Mutating a nanobody at the strand edge of a toxin

The nanobody in this study covers a patch of a toxin made up of exposed strands, the loops beside them and parts of nearby helices, where acidic and hydrophobic side chains lie close together. A structure prediction model supplies every structure and binding outcome here, and nothing is measured in an assay.

Toxin sequence: MIKFEFDENKSRSNLEKHGIDFHTAQGLWNDSDLIEIPANTSDEPRYLVVGLLNGKHWSGVITYRGTNIRIISVRRSRKAEVSLYESA

Starting nanobody sequence: QVQLVESGGGSVQAGGSLRLSCAASGSTFSDLVIGWFRQAPGKEREGVAALRVRAGIPYYANSVKGRFTVSLDNAKNTVYLQMNSLKPEDTALYYCAASDPAIIAFLRERSYDYWGQGTQVTVSA

Predicted starting complex, target first:
Amino acid sequence: MIKFEFDENKSRSNLEKHGIDFHTAQGLWNDSDLIEIPANTSDEPRYLVVGLLNGKHWSGVITYRGTNIRIISVRRSRKAEVSLYESA
Amino acid sequence: QVQLVESGGGSVQAGGSLRLSCAASGSTFSDLVIGWFRQAPGKEREGVAALRVRAGIPYYANSVKGRFTVSLDNAKNTVYLQMNSLKPEDTALYYCAASDPAIIAFLRERSYDYWGQGTQVTVSA
């Protein structure tokens, strides 16, 4: 239903750096408590999503491209981001 | 301040279809996040589907994926919930909700500031 797009090279480097690739990160959209926070951008709007996946909080930077979600980066959530997730 | 008017509720037999409508006014439609929620008797209200209007990509609760579809009519400032393959457990009072927030949890009712009156959907076995 949701279609994702991303740079495969970026997904591989994200796995090396942060311990998750963008294929696995798509599981965040199964979290019914996922939150979305607008990022301050000039042209193309970006959002930070925060959710639970496999017992851990992850934060992803995304943009919307037509009917696709483009994943830009994913990392473990920071304490402040977890707090927003818990309080939202 | 946003006003929301739901319509389209009714009674159908299991396997049937209904289409709910939510007309929004009082704010720029493309700035809204709009969600559909439902409350069955004796249960807490739960998120069903939602979308950021500008993005046009809906999020669905797992219990309705593949059966329910959200669509938009920007000219009428209206969001639709097409409900197919209805089951008795879909019986509930359905609400439309809206917000124009910085932070959104799409399927959590706390994220929504404005609510419609609700429209009843009853699915008989």
């Amino acid at each position: 239903m949701i279609k994702f797009e991303f740079d495969e090279n970026k997904s591989r480097s994200n796995l090396e750096k942060h311990g998750i690739d963008f294929h696995t990160a798509q599981g965040l959209w199964n979290d019914s408590d996922l939150i979305e926070i607008p990022a301050n951008t000039s042209d193309e709007p970006r959002y930070l999503v925060v959710g639970l996946l496999n017992g851990k909080h992850w934060s992803g930077v995304i943009t919307y491209r037509g009917t696709n979600i483009r994943i830009i980066s994913v990392r473990r959530s920071r304490k402040a981001e977890v707090s927003l997730y818990e309080s939202a | 301040q946003v006003q929301l008017v739901e319509s389209g509720g009714g009674s159908v037999q299991a396997g049937g279809s209904l289409r709910l409508s939510c007309a929004a006014s009082g704010s720029t439609f493309s700035d809204l996040v709009i969600g559909w929620f439902r409350q069955a008797p004796g249960k807490e209200r739960e998120g069903v589907a939602a979308l950021r209007v500008r993005a046009g990509i809906p999020y669905y609760a797992n219990s309705v994926k593949g059966r329910f579809t959200v669509s938009l009519d920007n000219a009428k400032n209206t969001v639709y919930l097409q409900m197919n393959s209805l089951k008795p457990e879909d019986t509930a009072l359905y609400y439309c909700a809206a917000s124009d927030p910085a932070i959104i949890a799409f399927l959590r009712e706390r994220s929504y500031d404005y609510w419609g009156q609700g429209t009843q959907v009853t699915v008989s076995a």

Residues are numbered sequentially along each chain, not by an antibody scheme. At the start, the nanobody's CDR2 loop lies around the toxin's Y64, while CDR3 runs along the toxin's S32 to I37. All mutations are in the nanobody, and each variant is built on and compared with the reference, the best design so far.

What does I57V do in CDR2? It is expected to enhance affinity, and the variant becomes the reference. Isoleucine rests against the toxin's Y64, T67 and N68; valine keeps the first two and trades N68 for I69. The shorter side chain may settle better beside this hydrophobic neighbor.

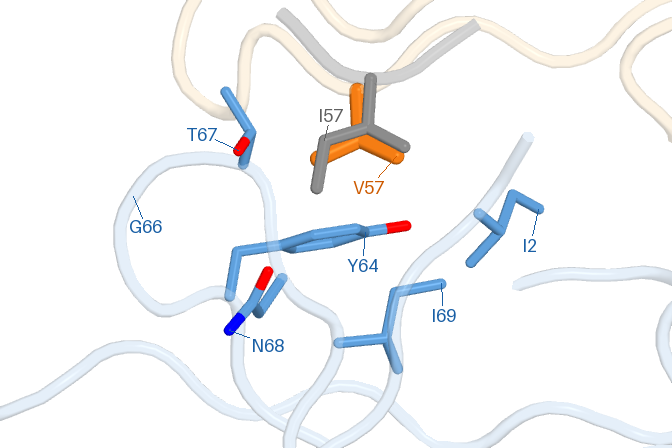
I57V near toxin Y64, T67, N68 and I69, with the old side chain gray, the new one orange and toxin residues blue. Only one of the repeated predictions is pictured each time, with dashes for its possible hydrogen bonds; the text follows the consensus of the predictions, so the two can differ.

How does R52K/R54S/R110K/D113N fare? Computed binding goes up, and all four mutations are carried forward. In CDR2, K52 keeps the salt bridge to toxin E36 and lies against toxin Y64 instead of Y47. Positions 54 and 113 have no lasting contact before or after, and 110 loses a faint one. Nanobody V57 gains toxin I2, while nanobody Y59 loses its hydrogen bond to toxin W29. No single mutation can take the credit.

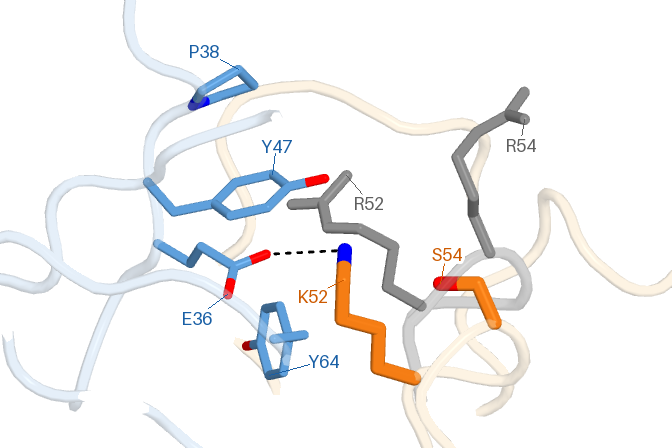
R52K and R54S with toxin E36, Y47 and Y64.

What about I104L in CDR3? It is predicted to destabilize the complex and is dropped. Both residues form a backbone-to-backbone hydrogen bond with toxin E36, so the contacts do not explain the loss. Isoleucine's greater preference for an extended backbone might matter beside a strand.

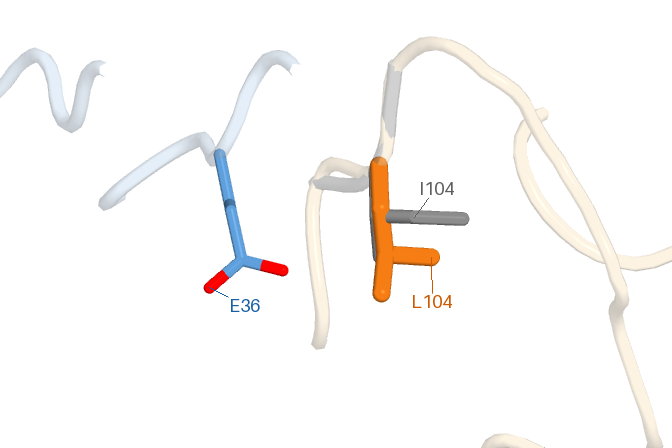
I104L with toxin E36.

What follows from A105I, one position along? Computed binding goes down sharply. Alanine sits against toxin I35, and isoleucine also reaches toxin D33. However, nanobody K65 loses its hydrogen bond to toxin N30, and nanobody L107 leaves toxin S32. The extra bulk probably pushes the surfaces apart.

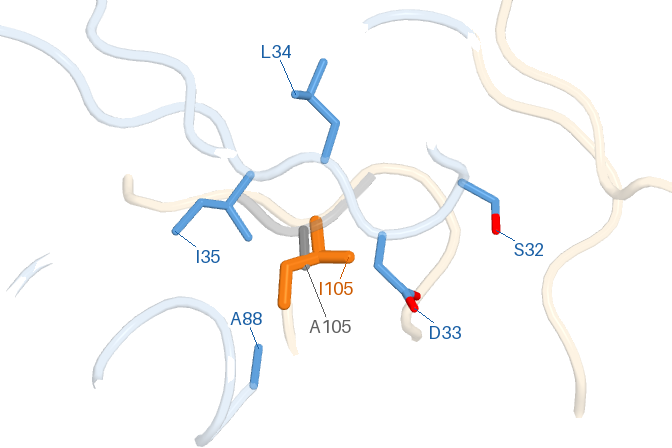
A105I with toxin S32, D33 and I35.

How does the complex respond to I103E in CDR3? Affinity is expected to fall. Glutamate touches toxin I37 as isoleucine does, but a charge is presumably a poor partner for that hydrophobic side chain.

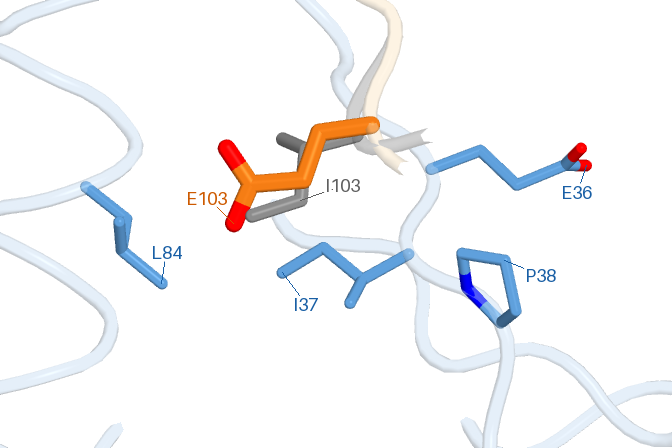
I103E with toxin E36, I37 and L84.

And I103Y, at the same position? This is predicted to destabilize the complex too. Tyrosine keeps toxin I37 and adds toxin L84, so wider contact is not enough. The spot may suit an aliphatic shape better than a ring with a polar tip.

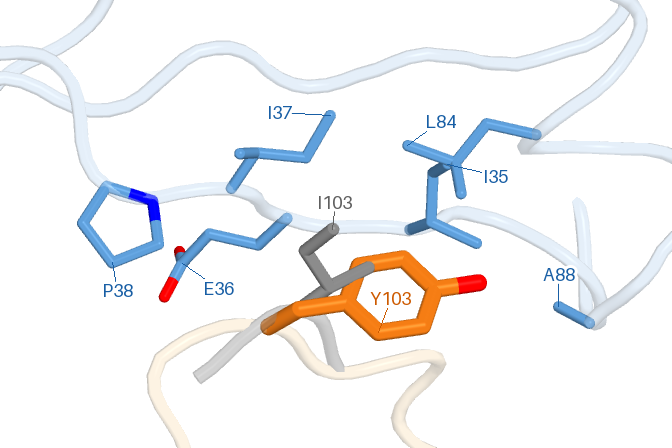
I103Y with toxin I37 and L84.

What does I103V/F106Y bring to CDR3? Computed binding goes down, so the reference stands. Valine still meets toxin I37, and tyrosine adds a hydrogen bond to toxin E36, which phenylalanine only rests against. Valine may fill its space less well, or the hydroxyl may be costly to bury; the pair cannot be separated.

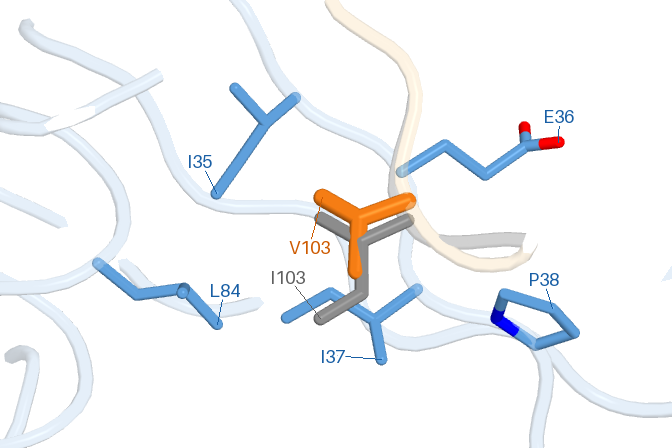
I103V with toxin I35, E36 and I37.

What happens with K52M? It is expected to reduce affinity greatly. Methionine lies against toxin Y47 and Y64 but cannot form lysine's salt bridge with E36, and nanobody V57 loses toxin I2. Since the two side chains are similar in size, the charge is probably what counts.

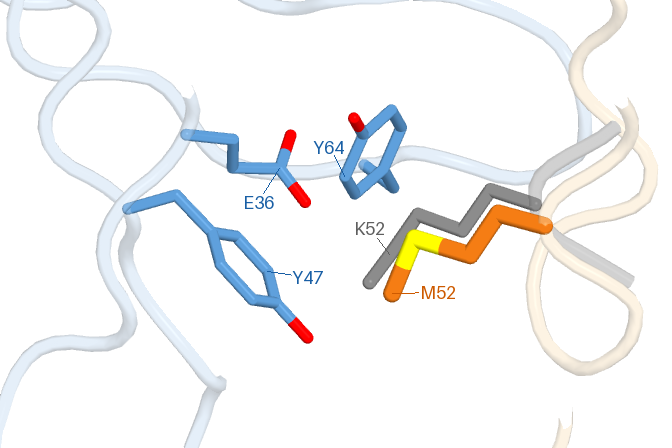
K52M with toxin E36, Y47 and Y64.

How does K52R/S54A/A102P/K110R compare? Computed binding goes down, and the set is discarded. R52 keeps the bridge to toxin E36 and shifts from toxin Y64 to Y47. Position 54 stays clear of the toxin, and P102, like alanine, only grazes it. R110 gains a hydrogen bond to the backbone of toxin A88, and nanobody Y59 regains its bond to toxin W29. These contacts point to no clear culprit.

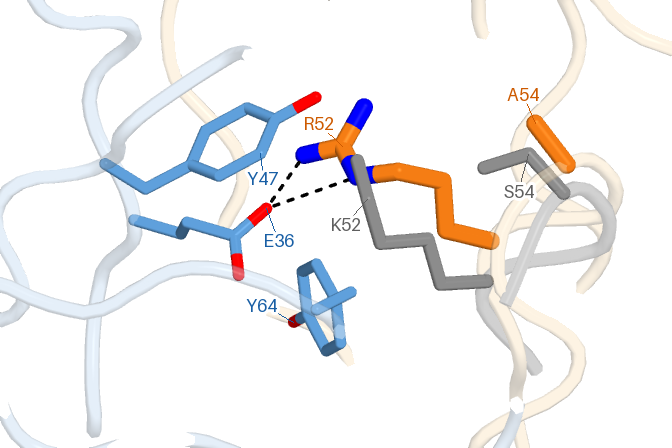
K52R and S54A with toxin E36, Y47 and Y64.

What is the effect of A55S/P58G in CDR2? The pair is predicted to stabilize the complex and joins the reference. Position 55 still leans on toxin Y64, and position 58 still brushes toxin I2. With the contacts unchanged, one possible explanation is that glycine lets the loop relax, though neither mutation is tested alone.

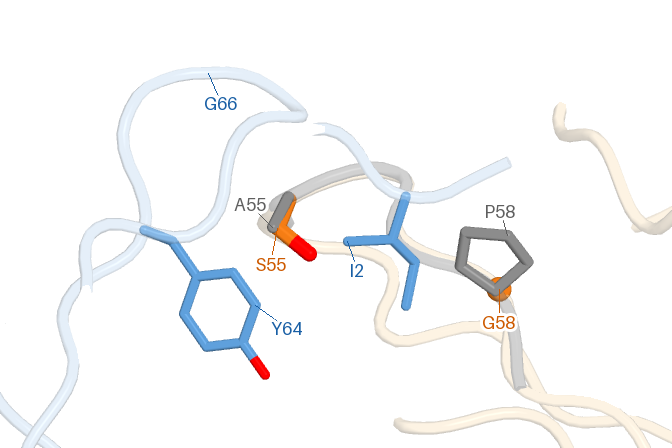
A55S and P58G with toxin I2, Y64 and G66.

Where does D100N in CDR3 lead? Computed binding is essentially unchanged, and the reference keeps aspartate. Neither residue has a lasting contact with the toxin, which may be why the charge matters little.

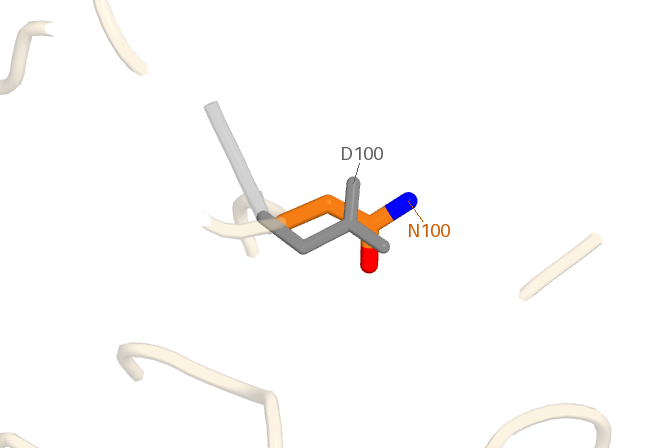
D100N, with no toxin residue near enough to draw.

What does A102K/L107P do in the same loop? A large drop in affinity is expected. In the reference, A102 skims toxin E36, I37 and P38, and L107 rests on toxin S32; the variant cannot be placed reliably on the toxin. Lysine might crowd the strand, or proline might distort the loop.

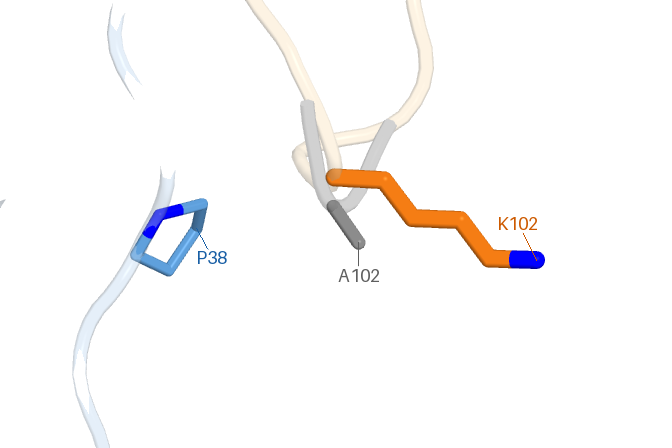
A102K with toxin P38.

How does K52I/Y59S/I103Y/F106D turn out? It is predicted to destabilize the complex severely, and its binding position is again uncertain. The mutations remove the salt bridge to toxin E36 and the CDR2 tyrosine that touches toxin W29 and hydrogen bonds to toxin Y64. They also alter the partner of toxin I37 and put an acid in place of the ring beside E36. Any of these could contribute.

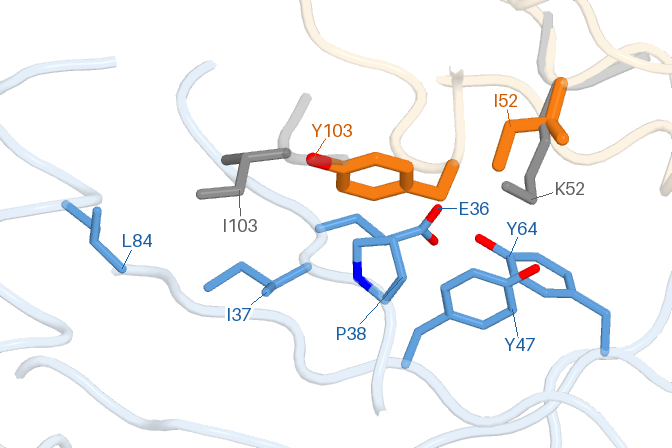
I103Y and K52I laid onto the earlier design's pose, with toxin E36, I37, Y47 and Y64.

What comes of P101I/F106A in CDR3? Computed binding goes down steeply. Position 101 gives up a glancing contact with toxin P38, while 106 loses its hold on toxin E36 and only brushes toxin L34. Nanobody V57 and A102 pick up toxin I69 and P38, respectively. The missing ring is the likelier cause, though it is not tested alone.

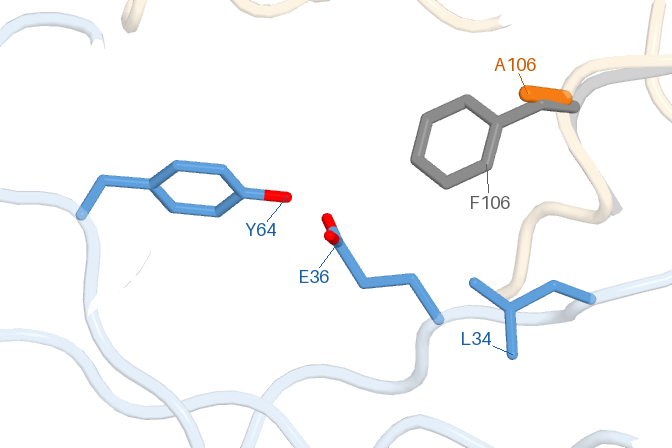
F106A with toxin L34, E36 and Y64.

What about K110R by itself? Affinity is expected to stay about level, so lysine remains. Both residues just reach toxin S87, and nanobody V57 gains toxin I69. The two basic side chains seem interchangeable in this part of CDR3.

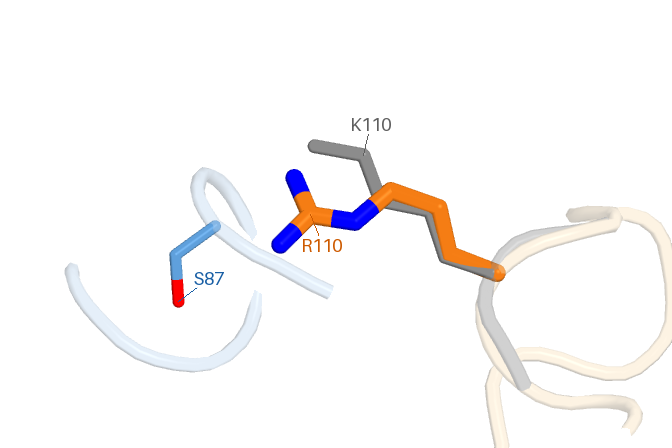
K110R with toxin S87.

How does A105V fare? It is expected to reduce affinity, by less than isoleucine there. Valine likewise adds toxin D33 to I35 while the nanobody loses its contacts with toxin N30 and S32, and nanobody Y59 moves from toxin W29 to I2. The penalty grows with size, suggesting a tight space.

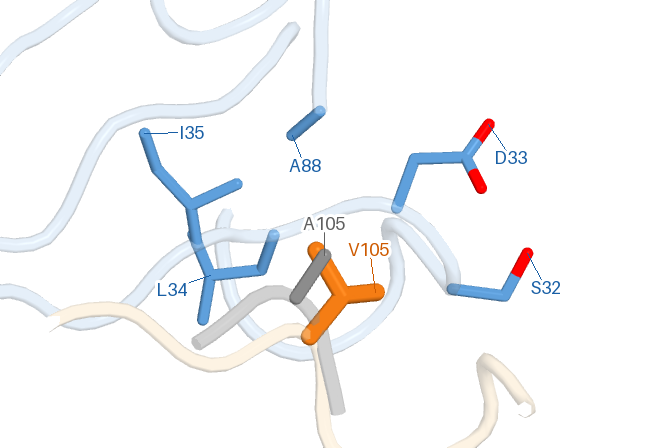
A105V with toxin S32, D33 and I35.

What does R108E do in CDR3? It is predicted to destabilize the complex strongly. Arginine forms a salt bridge with toxin D33 and a hydrogen bond to the backbone of toxin A88. Glutamate loses both and brings its negative charge close to D33, probably turning attraction into repulsion.

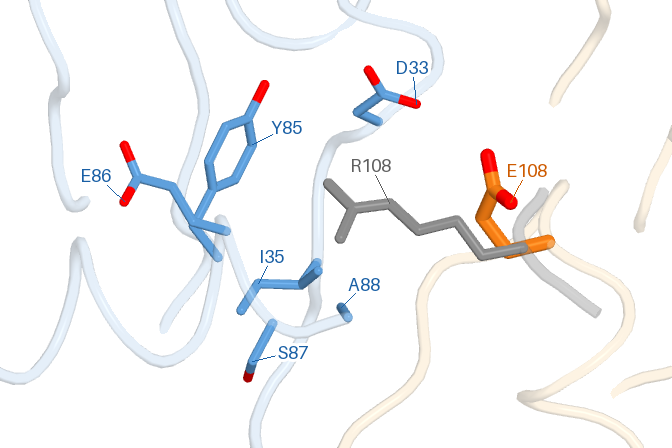
R108E with toxin D33, Y85 and A88.

What follows from P101E? Computed binding goes up, and the variant becomes the reference. Proline grazes toxin P38 and glutamate makes no lasting contact, but neighboring nanobody A102 now rests on P38. The benefit may be indirect, through a less constrained loop. A102 makes the same contact in P101I/F106A, where any benefit could be masked by the missing ring.

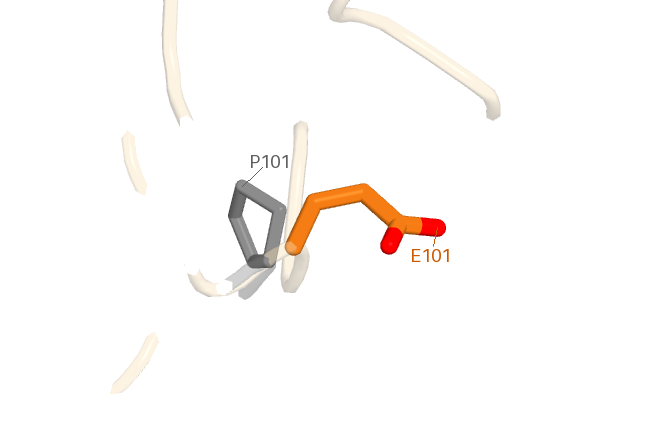
P101E, with no toxin residue near enough to draw.

How does the complex respond to K110W? Affinity is expected to decline, and the mutation is dropped. In this reference, lysine hydrogen bonds to the backbone of toxin S87 and touches toxin A88. Tryptophan keeps only A88, and nanobody R108 loses its hydrogen bonds to the backbones of toxin D33, Y85 and A88. The bulky ring appears to disturb this polar network.

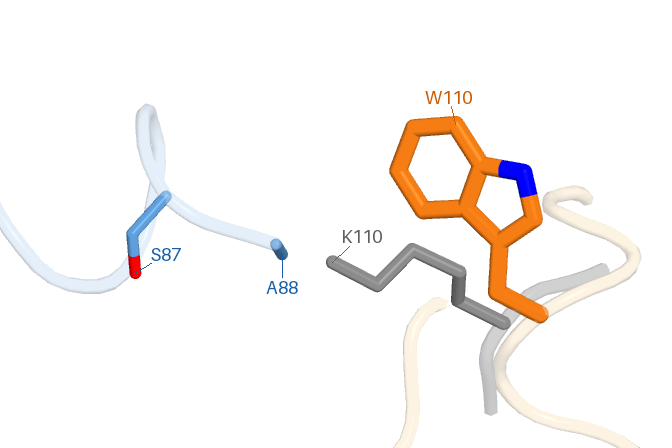
K110W with toxin S87 and A88.

The best design overall carries R52K/R54S/A55S/I57V/P58G/P101E/R110K/D113N. Its interface is modelled with confidence, and its predicted binding is far better than that of the start.

Final nanobody sequence: QVQLVESGGGSVQAGGSLRLSCAASGSTFSDLVIGWFRQAPGKEREGVAALKVSSGVGYYANSVKGRFTVSLDNAKNTVYLQMNSLKPEDTALYYCAASDEAIIAFLREKSYNYWGQGTQVTVSA

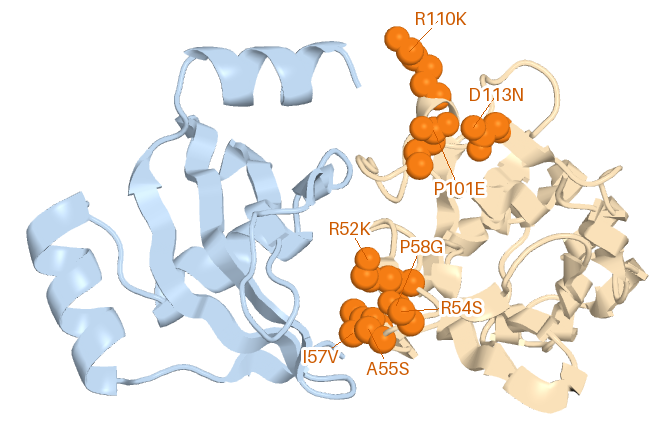
The whole final complex, with the toxin pale blue, the nanobody pale orange and side chains that differ from the start as orange spheres.

For this toxin, the predictions favor positive charges at nanobody positions 52 and 108, facing toxin E36 and D33, and lysine or arginine at 110 near the toxin's C-terminus. Along the toxin's strand, they favor nanobody I103 against I37, I104 bonded to the backbone of E36, a small A105 against I35 and probably the F106 ring over E36. The favored CDR2 places S55, V57 and Y59 around toxin Y64, while framework residues Y60, N62 and K65 add contacts with toxin M1 and N30. Replacing the prolines at 58 and 101 also accompanies predicted gains.

The predictions argue against losing the charge at 52, an acid at 108, bulk at 105, tryptophan at 110, and even modest changes to the isoleucines at 103 and 104. An added contact is no guarantee of better computed binding, especially when it displaces existing ones.